The target was 5-formyltetrahydrofolate cyclo-ligase.

Target sequence: MSDLSAAPSDAKTALRAAALARRSALSQGDRSAAAAAIAARGLPVPLPDGAIVAGYAPIRGELDPLPLMHTLAAHGARLALPVVTRQGTPLVFRAWREGDALPRSALGIREPSSDAPEVTPDIVLVPLAAFDASGHRIGYGAGHYDCTLEYLRARGLVVAIGLAFAMQQIPAVPAAAHDVVLDYVLTEQGLLTFRSR

Starting minibinder sequence: SIEELFARALGALELYMDIKEFFDTYMENGGKYITKKEAKAFLKEAAEEVEDFENEEVKKELKKLIKEMMDYVKSQ

Backbone model:
């Protein structure tokens, strides 16, 4: 192993593994209660008329965004879900309504139907493994949300909201200068805001 | 090979790489940052995710890997 094994990427690997293991130990009751609490709190920003909110289909013990998405749709939001086209590229978002089919792609990921129109979200709900008080996050190794948020922010206004359990907060995420910072993180214990800095 | 099989099912490759990253971290640190209970929980959660794959060969290989890792964790 090279002297560069202590670089931020190596540190991120250990922190990611530990954070995911800790999250996996949460009870189903705690997970359900957190999702409900987040839904009851709602978004930290006004929901514009016709706003498109991109959620995600939770995997591997991720915070379940569906209760929040249901509430937002009841208040007039249009929903979208991500489609992975190629590893390491920006996600594509397709319109999706609760109750629509979520077929598995060739990649094994549950996605909106290929017939659903592509949309550009105004608000993106972001899954993560860990986050810190600076708005940096540790995601999953493919980097999809980093390049997606970079792409969207270059082309317009988008609000990035991490959804997480409070226990996923760590003291410091090792971060490079180009890493994407979230606007907010919403947990069952409250809201963290990063935009004012 | 396992990597070749999983390359045709990219979601399975991502899960495989995450499980491998986890287990390598657990072994390298001797449980310093990841407790035995947490490791068991992670592997149980991974096993549940494997059940959602449609490709039976992929499922079989991932289940085998997870079982081997679980047996190691239990032996510690």
């Amino acid at each position: 192993m090279s002297d560069l094994s202590a670089a931020p990427s190596d540190a991120k690997t250990a922190l990611r593994a530990a954070a995911l293991a800790r999250r996996s130990a949460l009870s189903q009751g705690d997970r359900s209660a957190a999702a409900a609490a987040i839904a009851a709190r709602g978004l930290p920003v006004p929901l514009p008329d016709g706003a498109i909110v991109a959620g995600y289909a939770p995997i591997r013990g991720e915070l379940d965004p569906l209760p929040l998405m249901h509430t937002l749709a009841a208040h007039g939001a249009r929903l979208a879900l991500p489609v992975v086209t190629r590893q390491g590229t920006p996600l594509v978002f397709r319109a999706w309504r609760e109750g629509d089919a979520l077929p598995r792609s060739a990649l094994g990921i549950r996605e909106p139907s290929s017939d659903a129109p592509e949309v550009t979200p105004d608000i993106v709900l972001v899954p993560l493994a860990a986050f810190d008080a600076s708005g940096h996050r540790i995601g999953y190794g493919a980097g999809h949300y980093d390049c997606t948020l970079e792409y969207l922010r270059a082309r317009g206004l988008v609000v990035a909201i991490g959804l997480a359990f409070a226990m996923q907060q760590i003291p410091a995420v090792p971060a490079a200068a180009h890493d994407v910072v979230l606007d907010y993180v919403l947990t069952e214990q409250g809201l963290l805001t990063f935009r004012s800095r | 090979s396992i990597e070749e099989l999983f390359a045709r099912a990219l979601g399975a490759l991502e899960l495989y790489m995450d499980i491998k990253e986890f287990f390598d971290t657990y072994m390298e640190n001797g449980g310093k940052y990841i407790t035995k209970k947490e490791a068991k929980a992670f592997l149980k959660e991974a096993a549940e995710e494997v059940e959602d794959f449609e490709n039976e060969e992929v499922k079989k290989e991932l289940k085998k890997l997870i079982k081997e890792m679980m047996d190691y964790v239990k032996s510690q």

All structures and effects reported here came from computational prediction of the interface, not from measurement.

## Design 1: E45T

The starting sequence served as the first baseline. In its third helix, E45 formed a salt bridge with target R31, hydrogen-bonded to S24 and the G61 backbone, and packed against S24 and R60. E45T was predicted to weaken binding. No reliable pose emerged, but a short, neutral threonine probably could not sustain this polar network.

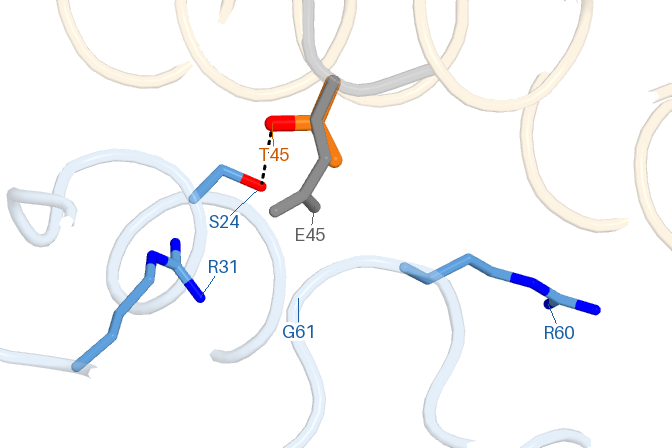
Binder mutation E45T, with the old side chain in gray, the new one in orange, and target S24, R31, R60 and G61 in blue. Throughout, dashed lines are the polar contacts of just the one model drawn; only those that persist from model to model count as bonds in the text.

## Design 2: E45K

E45K put a lysine in place of the same glutamate, the partner of target R31. Predicted binding was weaker than for the baseline. The lysine's position was uncertain, although a positive charge would plausibly be repelled by target R31 and R60.

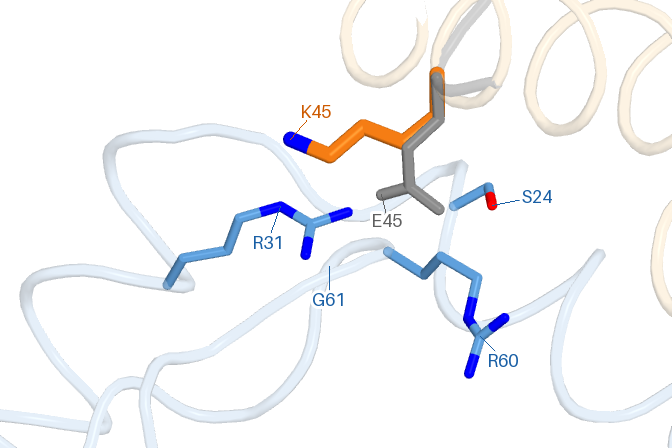
Binder mutation E45K with target S24, R31, R60 and G61.

## Design 3: A41N

One helical turn away, binder A41 rested against target S24 and A25. Its mutation to asparagine was predicted to weaken binding. The complex was not modelled with confidence, so crowding by the larger, polar side chain remained only a possible explanation.

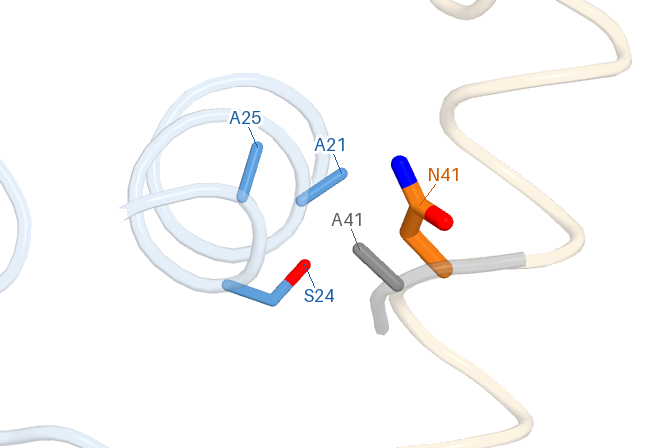
Binder mutation A41N beside target A21, S24 and A25.

## Design 4: R8L and E21Y

Binder R8, in a loop, had no consistent target contact, whereas E21, in the second helix, packed against target T13 and formed a salt bridge with R16. Together, R8L and E21Y weakened predicted binding. Loss of the salt bridge was a likely cause, but the pose was unreliable and neither mutation was tried alone.

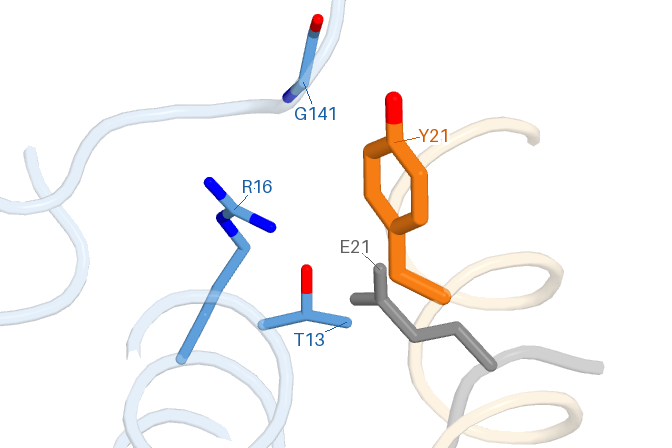
Binder mutation E21Y with target T13, R16 and G141.

## Design 5: E45D and D52E

E45D shortened the binder acid that engaged target S24, R31, R60 and G61, while D52E lengthened a third-helix acid that met target R104 through packing, a salt bridge and a backbone hydrogen bond. Predicted binding was essentially unchanged, and the baseline was kept. The new contacts could not be assigned. Retaining both negative charges may have made the pair tolerable, though opposing effects could also have cancelled.

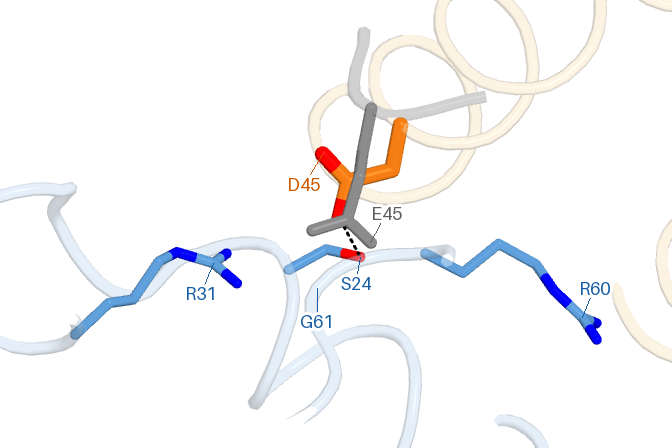
Binder mutation E45D among target S24, R31, R60 and G61.

## Design 6: I34W and E49I

I34W enlarged a binder loop residue lying against target A17 and A18, and E49I replaced a third-helix glutamate that formed a salt bridge with target R60. The combination was predicted to weaken binding. No dependable pose was obtained; the bulk of tryptophan, the lost charge pair or both could have been responsible.

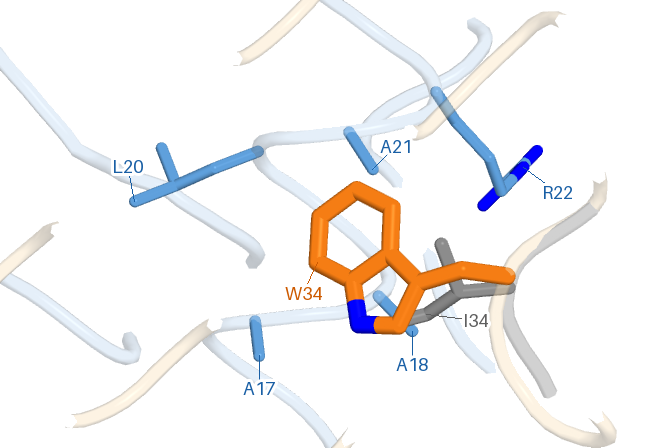
Binder mutation I34W, overlaid on the baseline pose, with target A17, A18, L20, A21 and R22.

## Design 7: E21R and E45R

Binder E21 and E45, the salt-bridge partners of target R16 and R31 respectively, both became arginine. The prediction was for weaker binding. Although the new side chains could not be placed reliably, each put a positive charge where an acid had faced a target arginine, making repulsion a reasonable inference.

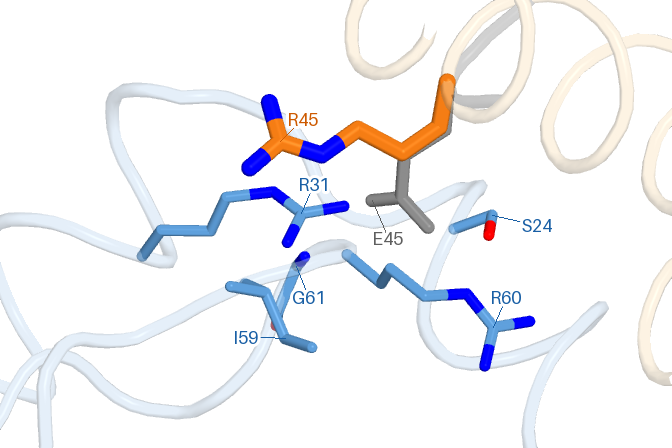
Binder mutation E45R, overlaid on the baseline pose, with target S24, R31, I59, R60 and G61.

## Design 8: F22V

F22, in the binder's second helix, only grazed target A17 and A21 despite its size. F22V was predicted to strengthen binding greatly, and this design became the baseline. The valine packed against target A17, and other contacts appeared along the helix: binder L15 met target R60, while binder D18 gained a salt bridge with target R16 and packing against L20. The aromatic ring may have held the helices apart, with the compact valine letting the binder settle against this alanine-rich surface.

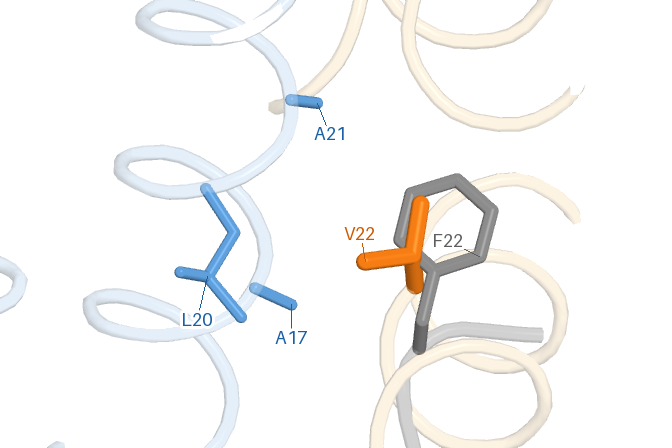
Binder mutation F22V facing target A17, L20 and A21.

## Design 9: A9N

A9N altered a binder loop residue that made no persistent contact with the target. Predicted binding strengthened, and the mutation was carried forward. The asparagine only brushed target L107 and G108, too little to explain the gain. It may have favored a backbone shape that helped neighboring binder L10 and G11 engage target L107.

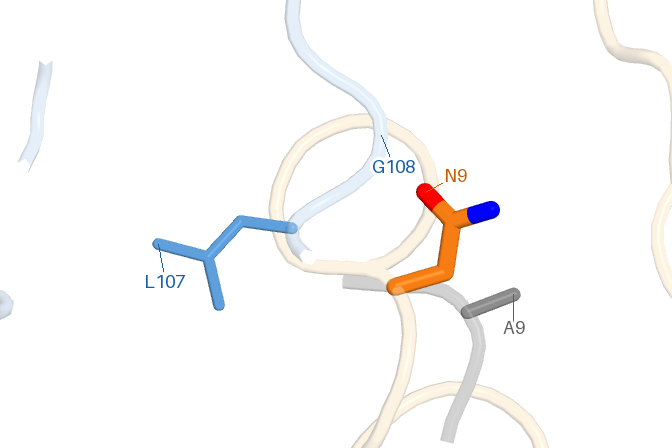
Binder mutation A9N near target L107 and G108.

## Design 10: E38K

In the binder's third helix, E38 lay against target A21 and R22. Replacing it with lysine was predicted to weaken binding sharply. The resulting pose was uncertain, but a positive charge close to target R22 offered a plausible reason.

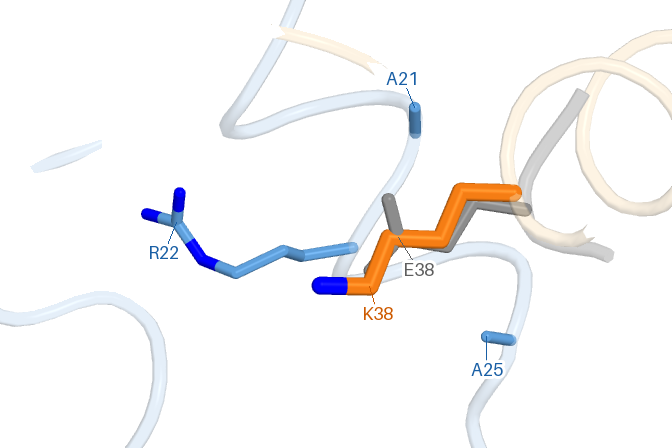
Binder mutation E38K with target A21, R22 and A25.

## Design 11: A41N

A41N was tried again, now on the baseline carrying F22V and A9N, where the alanine still contacted target S24 and A25. A large loss in predicted binding followed. The asparagine kept the S24 contact but not that with A25, and binder E45 no longer packed against target R60. A larger side chain at this close approach seemed to disturb the adjacent polar site as well.

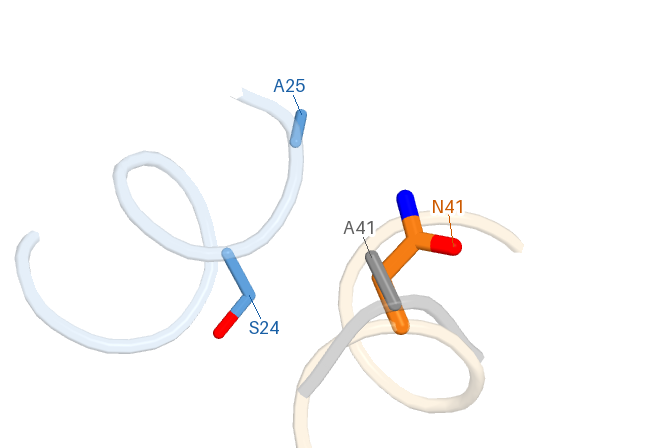
Binder mutation A41N against target S24 and A25.

## Design 12: L10V and A41L

Binder L10 packed against target L107 and I109 and shared a backbone hydrogen bond with L107, while binder A41 sat against target S24 and A25. L10V with A41L was predicted to weaken binding markedly. The valine contacted target V84 instead of its predecessor's partners, and the new leucine retained only target A25. Binder E38 also lost its packing with target A21 and R22, as did binder F42 with target S24. Valine may have fitted the target loop poorly while leucine pushed the third helix away, but their contributions could not be separated.

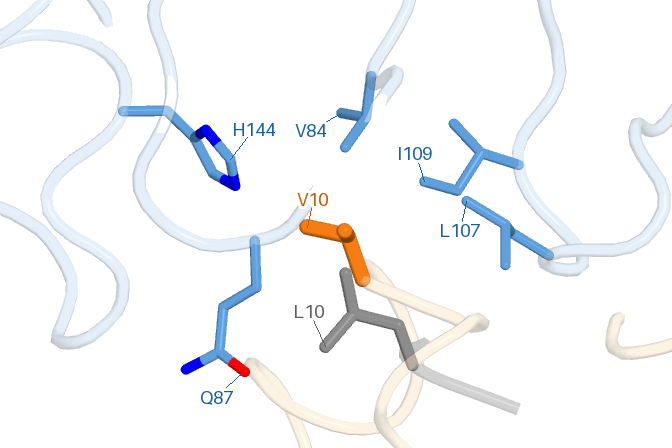
Binder mutation L10V with target V84, Q87, L107, I109 and H144.

## Design 13: F6L and M17K

F6L in the binder's first helix and M17K in its second changed two residues without stable target contacts. The pair was predicted to strengthen binding, and both joined the baseline. Binder L6 still had no regular partner, and K17 made only marginal contact with target Q87. These contacts did not account for the improvement, which could not be assigned to either mutation.

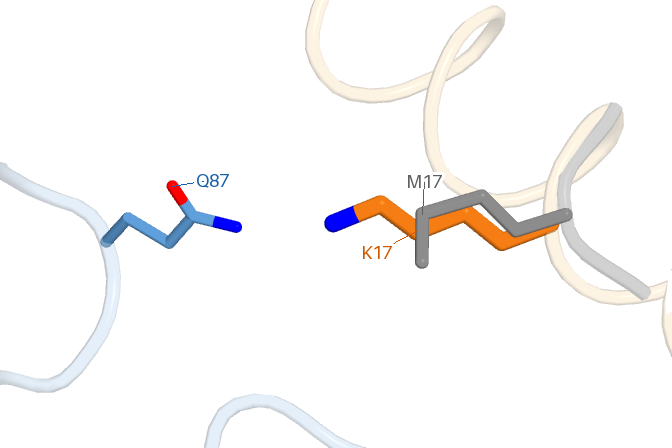
Binder mutation M17K near target Q87.

## Design 14: L15E and K32M

L15E replaced the second-helix leucine lying against target R60, and K32M changed a binder loop residue with no lasting target contact. Modelled binding weakened, so neither was retained. Binder E15 formed a salt bridge with target R60, but binder E49 lost its own and hydrogen-bonded to the R60 backbone instead; binder M32 remained unengaged. The new acid may simply have displaced an existing charge partner at the cost of leucine packing, although an effect of K32M could not be excluded.

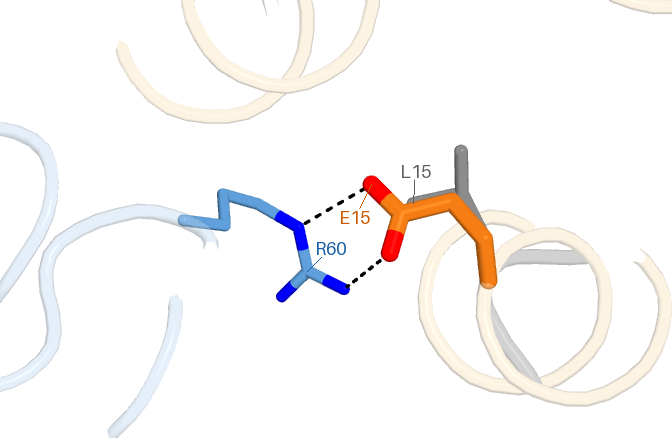
Binder mutation L15E beside target R60.

## Design 15: E38A

E38A truncated the binder glutamate that packed against target A21 and R22. Predicted binding stayed about the same, and the baseline stood. Alanine preserved only the A21 contact, suggesting that the acid and its R22 contact were dispensable. The penalty for E38K therefore probably arose from adding lysine rather than removing glutamate.

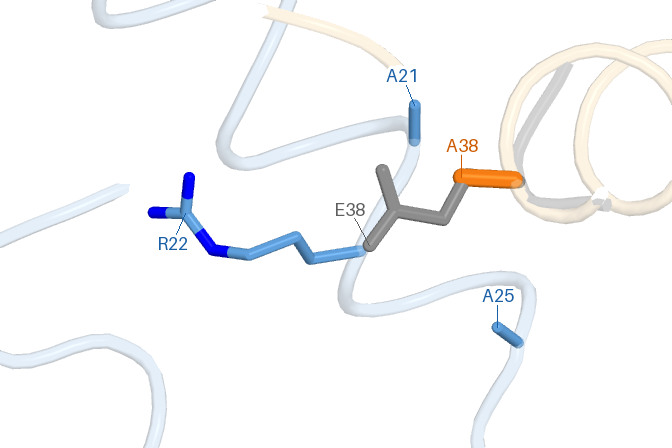
Binder mutation E38A with target A21, R22 and A25.

## The best design and the target's preferences

Design 13 ranked highest overall. It carried F6L, A9N, M17K and F22V, had a confidently modelled interface, and was predicted to bind far more strongly than the starting design.

Final sequence: SIEELLARNLGALELYKDIKEVFDTYMENGGKYITKKEAKAFLKEAAEEVEDFENEEVKKELKKLIKEMMDYVKSQ

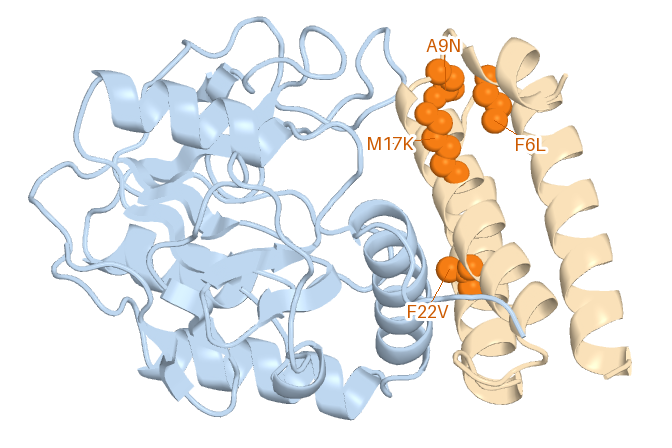
The final complex, with the target in pale blue, the binder in pale orange and side chains differing from the start as orange spheres.

The predictions favored acidic binder residues opposite the target's arginines: D18 and E21 with R16, D18 and E49 with R60, E45 with R31, and D52 with R104 and R110. The evidence was most direct at binder position 45, where threonine and lysine each lowered predicted binding and aspartate was tolerated alongside D52E. A further acid near target R60 brought no benefit in the one design that added it, leaving leucine the preferred residue at binder position 15.

Against the target helix spanning A17 to A25, the predictions favored close, largely nonpolar packing, supplied by binder V22, T25, I34, A41 and F42. Compact side chains mattered: valine was much preferred to phenylalanine at position 22, and every design that enlarged A41 fared worse. Binder position 38 accepted glutamate or alanine, but not lysine. At the target loop around L107, the favored arrangement kept the backbone hydrogen bonds of binder L10 and G11, with leucine packing at position 10 and asparagine at 9. The main features to avoid were bulk at binder positions 22 and 41 and positive charge facing the target's arginines.